# Nanobody mutations against an anti-sigma factor antagonist from Allokutzneria

## The target and its site

The target is an anti-sigma factor antagonist from Allokutzneria, possibly represented here by a single domain. The binder is a 117-residue nanobody, numbered sequentially along its chain rather than by an antibody scheme.

Target sequence: MSVDPLTVTARAEDDRWLVAFSGPVDLATRAPFTAALDRAAERGERAVVLDLTAVTFMGSTALWGLVRLHQRLREQNRDLRLVAAHDAVLLPLRVTGLDAEFAVTAP

Starting nanobody: QVQLQESGGGLVEAGGSLRLSCLGSGLIRSFNAIGWFRQAPGKEREFVASIFWPGDGTNYADSVKGRFTISRDNAKNTVYLQMSSLKPEDTAVYYCAGLDDSNTPVWGQGTQVTVSS

Predicted structure:
Amino acid sequence: MSVDPLTVTARAEDDRWLVAFSGPVDLATRAPFTAALDRAAERGERAVVLDLTAVTFMGSTALWGLVRLHQRLREQNRDLRLVAAHDAVLLPLRVTGLDAEFAVTAP
Amino acid sequence: QVQLQESGGGLVEAGGSLRLSCLGSGLIRSFNAIGWFRQAPGKEREFVASIFWPGDGTNYADSVKGRFTISRDNAKNTVYLQMSSLKPEDTAVYYCAGLDDSNTPVWGQGTQVTVSS
Repeated sequence: MSVDPLTVTARAEDDRWLVAFSGPVDLATRAPFTAALDRAAERGERAVVLDLTAVTFMGSTALWGLVRLHQRLREQNRDLRLVAAHDAVLLPLRVTGLDAEFAVTAP
Repeated sequence: QVQLQESGGGLVEAGGSLRLSCLGSGLIRSFNAIGWFRQAPGKEREFVASIFWPGDGTNYADSVKGRFTISRDNAKNTVYLQMSSLKPEDTAVYYCAGLDDSNTPVWGQGTQVTVSS
């Protein structure tokens, strides 16, 4: 394998859908990332929490996925929270100003 | 390593317009995203606008929505910030910043925009 895979786990907890990612989010892993976001949007929980603390790289197509998820959840009157600590996630969010659009918390 | 250079700053009257350019020393599309930031005297640097690939997603700070437009021209290897309806509060040094394909930040040197009342 030429790159590390993206692993995804998800669970319901109270009125939250929790999704944890590990590995890179890039062109090669775009499909499982997008599928996880689509599943979250199809759920009914009041909030979606994305745990990005184990993400090692986040490309611009991932940013598009987050923007689209956020828009879908807002239309459904549901909340999005990102949990992040690594510069691989925080710097892309800051350069695009999306850190101000999303609820981003430390773990 | 691609470098970024801003240009187009200057003095303009309130209500006027300016277009800032962010030129890359290499291919600008090798970045995942380009953002514009500004810093006024005595204030922290703040986000203004961004454009990200593919599909040219854009994001704007609330204070500039409807007045500023970010765009790119790959043939000219340039990202633009078109600023309209300028206010004295827009006075700042404007910086472009990008994330290369390894998500390493690259900053320009800045260009001064001064809006007189």

The site is a largely hydrophobic surface formed by two helical stretches of the target, one carrying S60, L63 and W64 and the other L91, P92, V95 and T96. Loop residues F57 to G59 and G97 border it. The nanobody meets the first stretch through CDR2 and the second through CDR2, CDR3 and framework residues F37 and F47.

All structures and outcomes described here come from computation, not from measurements of binding. Each step mutates the incumbent, the best design so far, and its mutations are carried forward only if they improve on it.

## CDR1 and CDR2 near target S60

Step 1 combines N32V, W53I and P54L. Binder N32, in CDR1, lies in light contact with target F57, G59 and S60, while the backbones of W53 and P54, in CDR2, hydrogen-bond to target S60 and W64, respectively. The set is predicted to destabilize the complex strongly, and no reliable binding geometry emerges. Three simultaneous changes leave the cause unassigned.

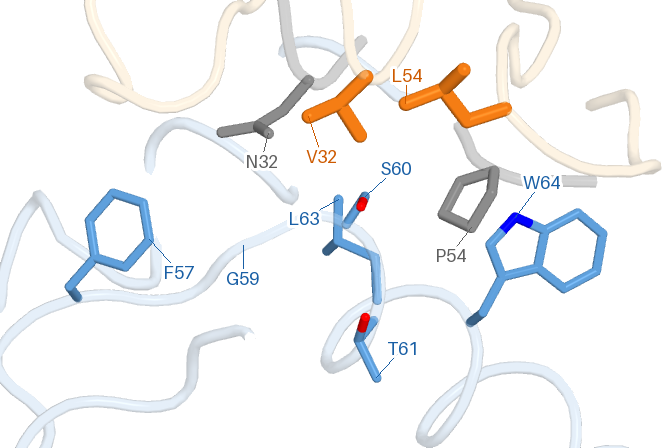
N32V and P54L near target F57, G59, S60 and W64, with old side chains in gray, new ones in orange and target residues in blue. Throughout, dashed lines are the polar contacts of just the one model drawn; the text follows the consensus of the predictions, so the two can differ.

Step 2 introduces N32L, P54I and G57Y, replacing the same asparagine and proline along with a CDR2 glycine that grazes target W64. The prediction is a less stable complex. The nanobody shifts, placing L32 against target S60 and T61 and Y57 against target V67 and Q71, while I54 only brushes target W64. Binder F52 and P105 gain hydrophobic contacts, but W53 loses its hydrogen bond to target S60, and N59 loses both its bond to the target T96 backbone and its contact with target L98. The added packing may not repay these losses.

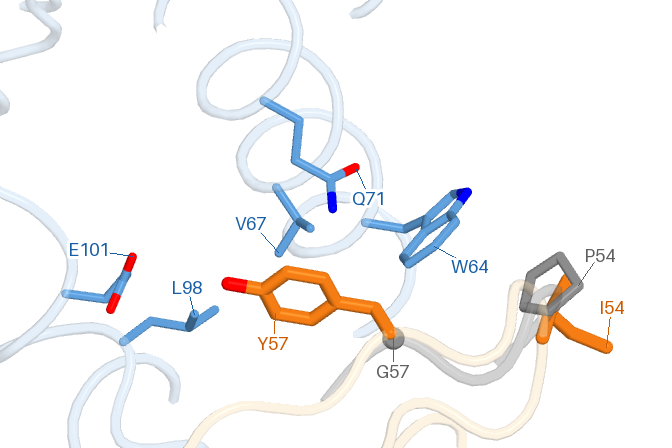
G57Y and P54I near target W64, V67 and Q71, with the old binder superimposed on the new pose.

Step 3 tests N32L alone, at the asparagine beside target F57, G59 and S60. It is predicted to destabilize the complex severely, leaving the nanobody without a well-defined position. A small polar side chain may suit this backbone-rich spot better than leucine. Since L32 does find a place in step 2, its cost appears to depend on the accompanying mutations and the pose.

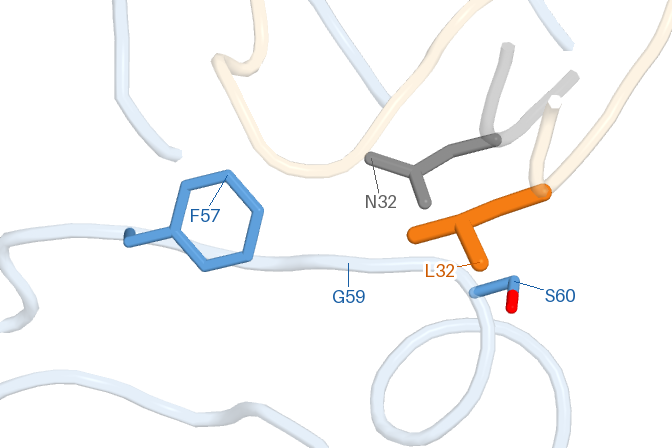
N32L beside target F57, G59 and S60.

## CDR3 at the target loop and the center of CDR2

Step 4 makes N103R in CDR3, where the asparagine rests on target F57 and hydrogen-bonds to the backbone of target M58. A large destabilization is predicted, and the docking becomes uncertain. A short amide can reach backbone groups at close range, whereas arginine probably brings too much length, and a charge, to this edge of the hydrophobic surface.

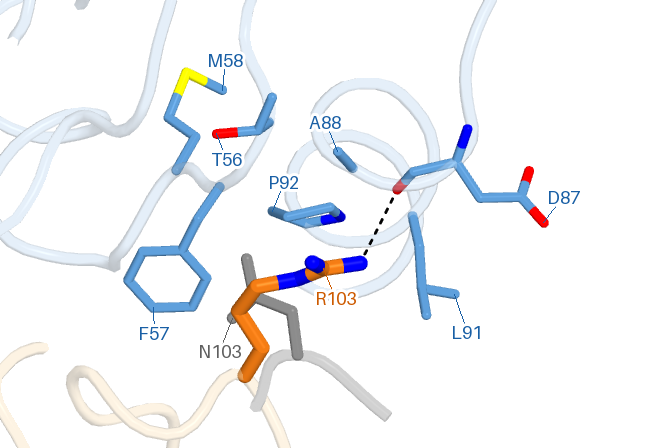
N103R near target F57, M58, A88 and L91.

Step 5 combines F52N, L99I and D101Y. Binder F52 sits among target S60, L63, W64 and T96; in CDR3, L99 lies against target L91, P92 and V95, and D101 skims target F57. Together these mutations are predicted to destabilize the complex greatly, with no dependable pose. Putting a polar amide in the hydrophobic center is a plausible cause, although F52N is not tested separately.

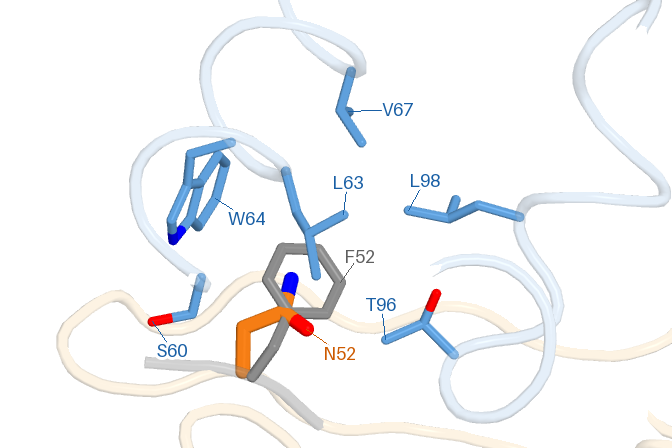
F52N among target S60, L63, W64 and T96, with the variant overlaid on the earlier design's pose.

Step 6 makes D101N, removing the charge from the binder aspartate that skims target F57. Predicted stability is essentially unchanged, so the incumbent stays. N101 keeps the same marginal contact, which suggests that the charge contributes little here.

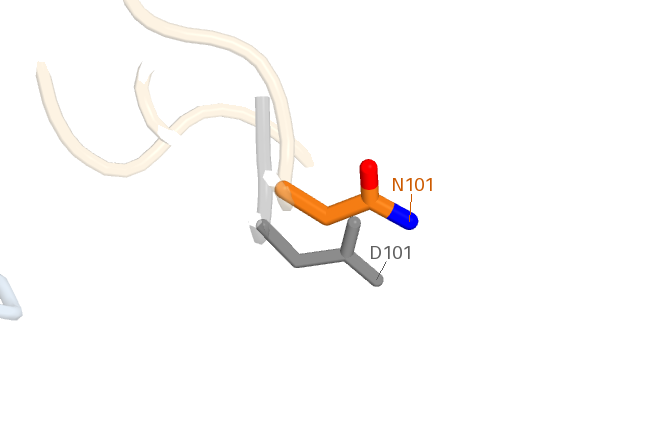
D101N, with no target residue close enough to be drawn.

Step 7 makes F52Y, adding a hydroxyl to the binder ring that contacts target S60, L63, W64 and T96. This mutation is predicted to destabilize the complex sharply, and the variant cannot be placed with confidence. The pocket probably lacks either room for the hydroxyl or a hydrogen-bonding partner to offset its burial.

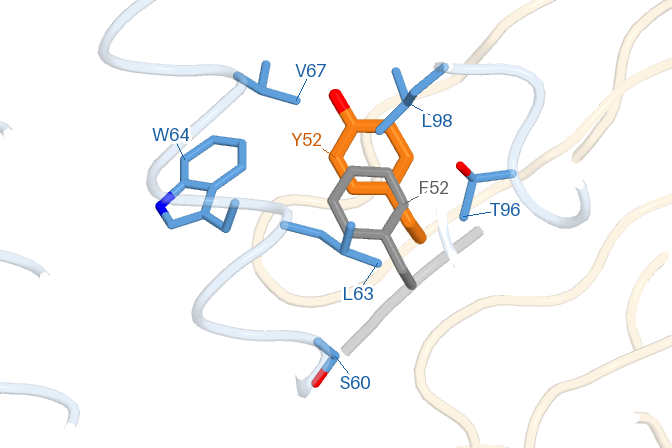
F52Y among target S60, L63, W64 and T96.

## Small residues around target W64, V95 and F57

Step 8 introduces D56T, G98D and S102N at binder positions that make only slight contact with target W64, V95 and F57, respectively. The complex is predicted to be much less stable, and no convincing pose is found. The sparse original contacts do not explain this, though an aspartate near hydrophobic target V95 could be costly.

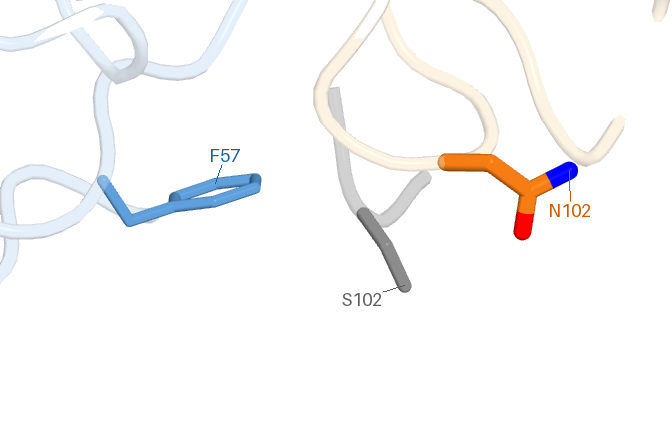
S102N beside target F57, with the variant overlaid on the earlier design's pose.

Step 9 combines N32D, G35V and L99G. Binder N32 borders target F57, G59 and S60, G35 in CDR1 lies just within reach of target V95, and L99 covers target L91, P92 and V95. Strong destabilization is predicted, with the binding geometry unresolved. Removing the leucine side chain would leave part of a hydrophobic patch uncovered, but the new charge at 32 or the bulk at 35 may matter as much.

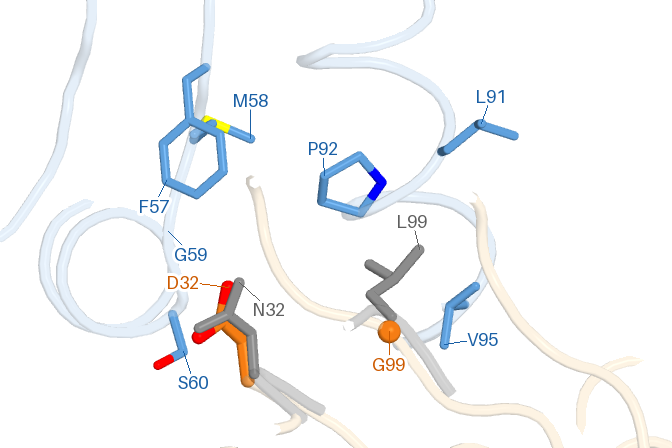
L99G and N32D near target F57, S60, L91, P92 and V95, with the variant overlaid on the earlier design's pose.

Step 10 makes G35R, S50N and G55E. The two binder glycines graze target V95 and W64, respectively, and S50 in CDR2 both contacts target T96 and hydrogen-bonds to its backbone. The combination is predicted to destabilize the complex heavily and yields no trustworthy pose. Arginine may not fit beside the target valine, and asparagine may misplace the short bond that serine makes.

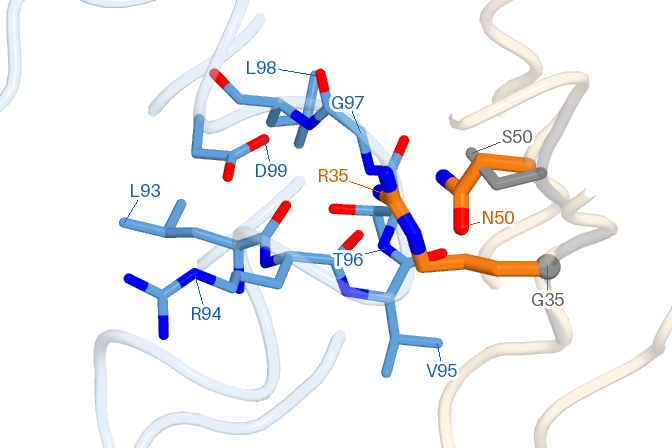
G35R and S50N near target V95, T96 and G97, with the variant overlaid on the earlier design's pose.

Step 11 tests G55L alone, at the CDR2 glycine that grazes target W64. The predicted result is a large loss of stability, again without a settled pose. So light a contact hardly accounts for it. Glycine permits backbone angles that strain other residues, so the cost may lie in the shape of the loop.

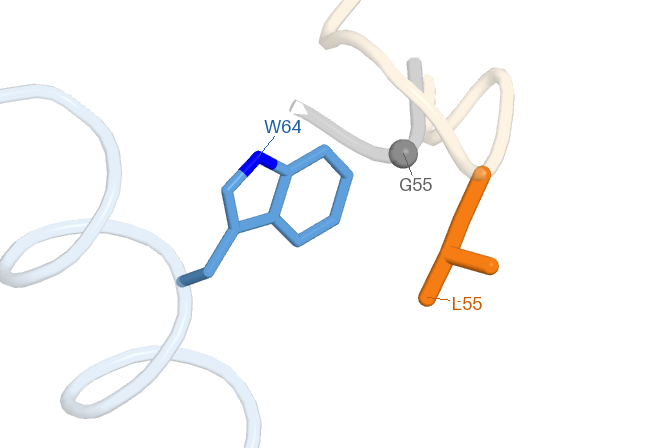
G55L beside target W64.

Step 12 combines N32L, G35I and G57L, at binder residues in slight contact with target F57, G59 and S60, with target V95, and with target W64, respectively. These mutations are predicted to destabilize the complex profoundly, and the nanobody's placement is unclear. N32L has a similar effect alone, so little can be concluded about the two glycines.

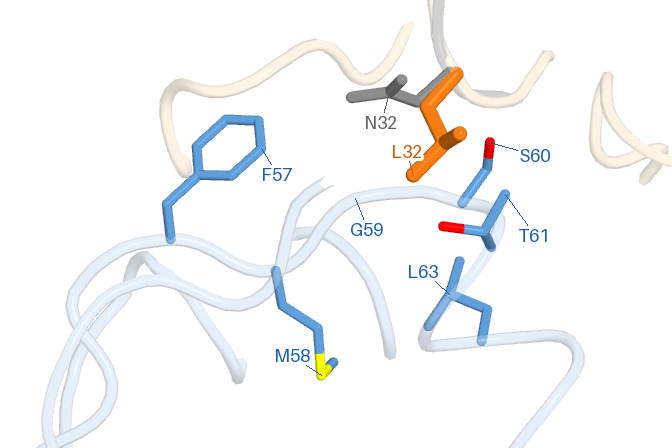
N32L near target F57, G59, S60 and T61, with the variant overlaid on the earlier design's pose.

Step 13 makes G55R, returning to the binder glycine next to target W64. A far less stable complex is predicted, with no reliable pose. Leucine and arginine differ widely in chemistry yet fare alike, which suggests that giving up glycine matters more than the choice between them.

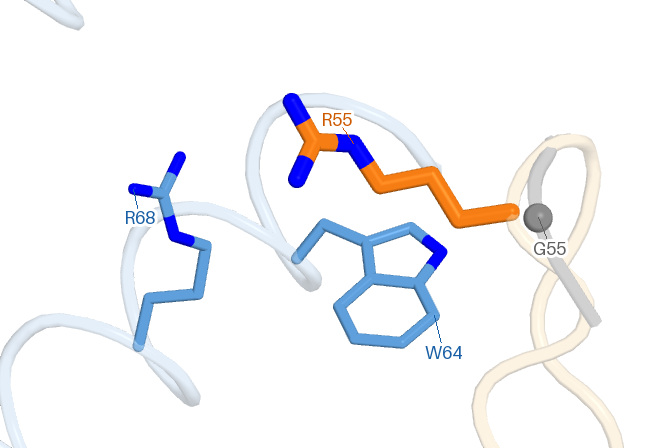
G55R near target W64 and R68, with the variant overlaid on the earlier design's pose.

## CDR3 beside target L91

Step 14 makes P105V in CDR3, where the proline lies against target L91. The mutation is predicted to stabilize the complex, and this variant becomes the incumbent. V105 retains the contact with target L91 and adds one with target V95, while binder N59 loses contact with target L98. The branched aliphatic side chain probably covers this hydrophobic helix face better than the proline ring does.

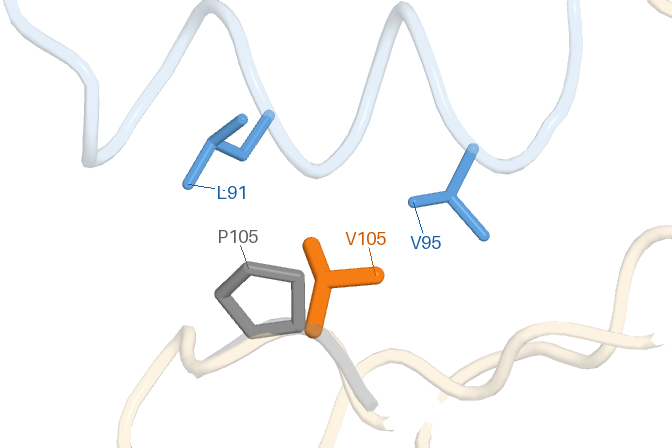
P105V against target L91 and V95.

## CDR2 along the target W64 helix

Step 15 adds W53T, G55F and N59Y to the V105 incumbent. Binder W53 hydrogen-bonds through its backbone to target S60, G55 grazes target W64, and N59 hydrogen-bonds to the backbone of target T96 and G97. The trio is predicted to destabilize the complex. T53 preserves the bond to target S60, F55 settles on target W64, and Y59 lies against target L98 and E101. However, the bonds from position 59 disappear, as does the one between binder P54 and target W64, and the aromatic packing apparently fails to compensate. A defined pose survives, so glycine at 55 is not an absolute requirement in this background.

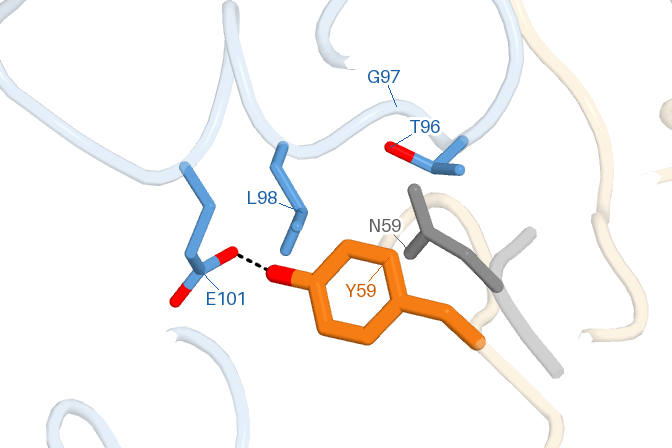
N59Y near target T96, G97, L98 and E101.

Step 16 makes D56Y, at the binder aspartate on the fringe of target W64. The mutation is predicted to leave stability about where it was and is not carried forward. Y56 finds no persistent target contact, and the backbone bond from binder P54 to target W64 is lost. That bond therefore seems to contribute little by itself.

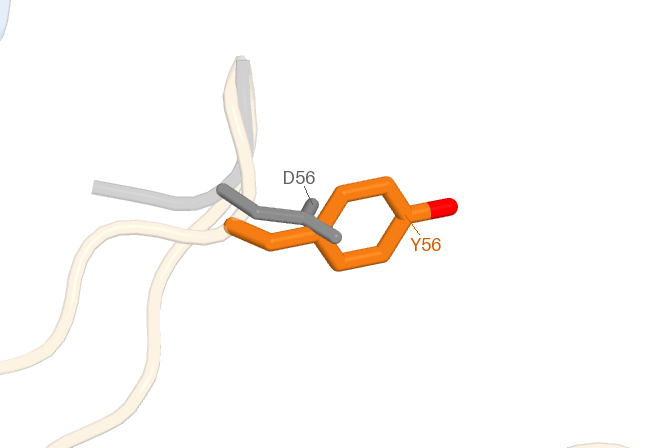
D56Y, with no target residue near enough to be drawn.

Step 17 combines P54M, G57A and S102D. The backbone of binder P54 bonds to target W64, G57 grazes the same residue, and S102 lightly touches target F57. Together they are predicted to destabilize the complex substantially, and no credible pose results. The original contacts do not show which mutation is responsible.

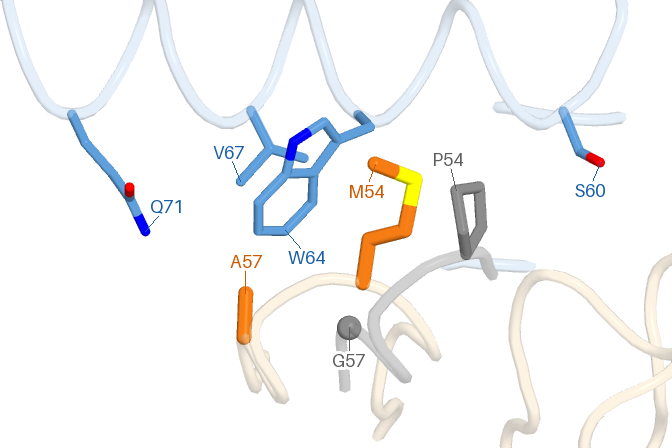
P54M and G57A near target S60, W64, V67 and Q71.

Step 18 introduces F52I, P54E and G57Y. In the incumbent, binder F52 contacts target W64, V67 and T96, P54 makes its backbone bond to target W64, and G57 lies at the edge of that tryptophan. The set is predicted to stabilize the complex strongly and becomes the incumbent. I52 sits against target S60, L63 and T96, while Y57 covers target W64 and V67. E54 forms a salt bridge with target R30, hydrogen-bonds to both the side chain and backbone of target T61, and lies against target S60, T61 and W64. Binder N32 gains a hydrogen bond to the target S60 backbone, and L99 loses contact with target V95.

The three mutations plausibly cooperate: isoleucine keeps the center hydrophobic, tyrosine takes over the surface that phenylalanine covered, and glutamate finds polar partners that proline cannot use. None can be credited alone, and G57Y also occurs in the less favorable variant of step 2.

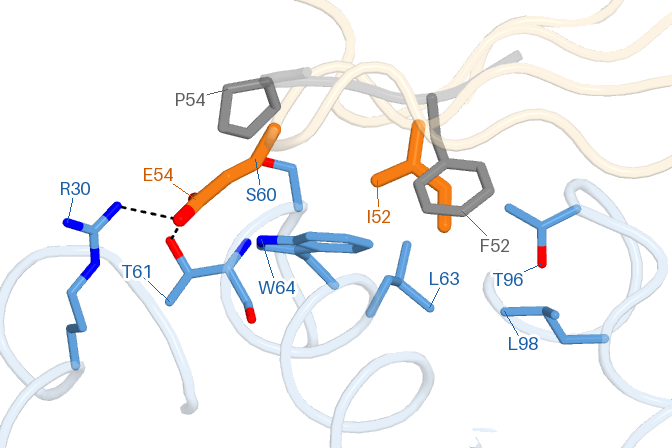
F52I and P54E near target R30, S60, T61, L63, W64 and T96.

## The assembled interface

The best design overall carries F52I, P54E, G57Y and P105V. Its interface is modelled with confidence, and its complex is predicted to be far more stable than the starting one.

Final nanobody: QVQLQESGGGLVEAGGSLRLSCLGSGLIRSFNAIGWFRQAPGKEREFVASIIWEGDYTNYADSVKGRFTISRDNAKNTVYLQMSSLKPEDTAVYYCAGLDDSNTVVWGQGTQVTVSS

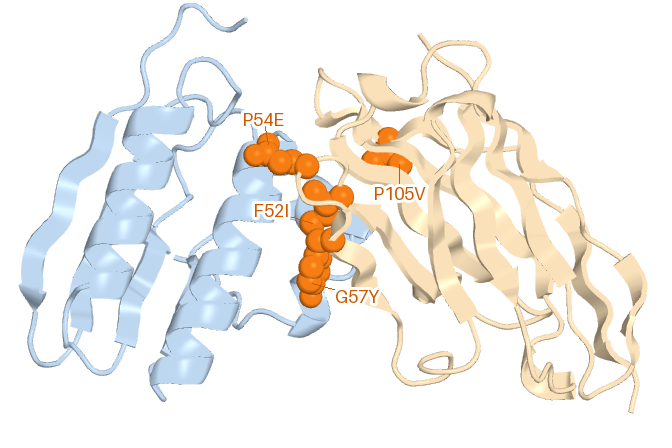
The whole final complex, with the target in pale blue, the binder in pale orange and side chains that differ from the start as orange spheres.

The predictions favor hydrophobic coverage of both target helices. Binder F37, F47, L99 and V105 cover the stretch from target L91 to G97. A nonpolar residue at binder position 52 sits between target L63 and T96, and an aromatic ring at 57 covers target W64 and V67.

Around this core, the predictions favor compact polar side chains that reach the target backbone: binder N32 to target S60, S50 to target T96, N59 to target T96 and G97, and N103, beside target F57, to target A88 in the final model. An acidic residue at binder position 54 complements target R30 and T61, although the evidence for E54, I52 and Y57 applies to them as a group.

The clearest mutations to avoid are N32L, F52Y, G55L, G55R and N103R, each predicted to destabilize the starting complex strongly on its own. Replacing binder G35 or giving up the N59 hydrogen bonds also looks unfavorable, but only on evidence from combined mutations. Binder positions 56 and 101 tolerate the single mutations tested, with no predicted gain.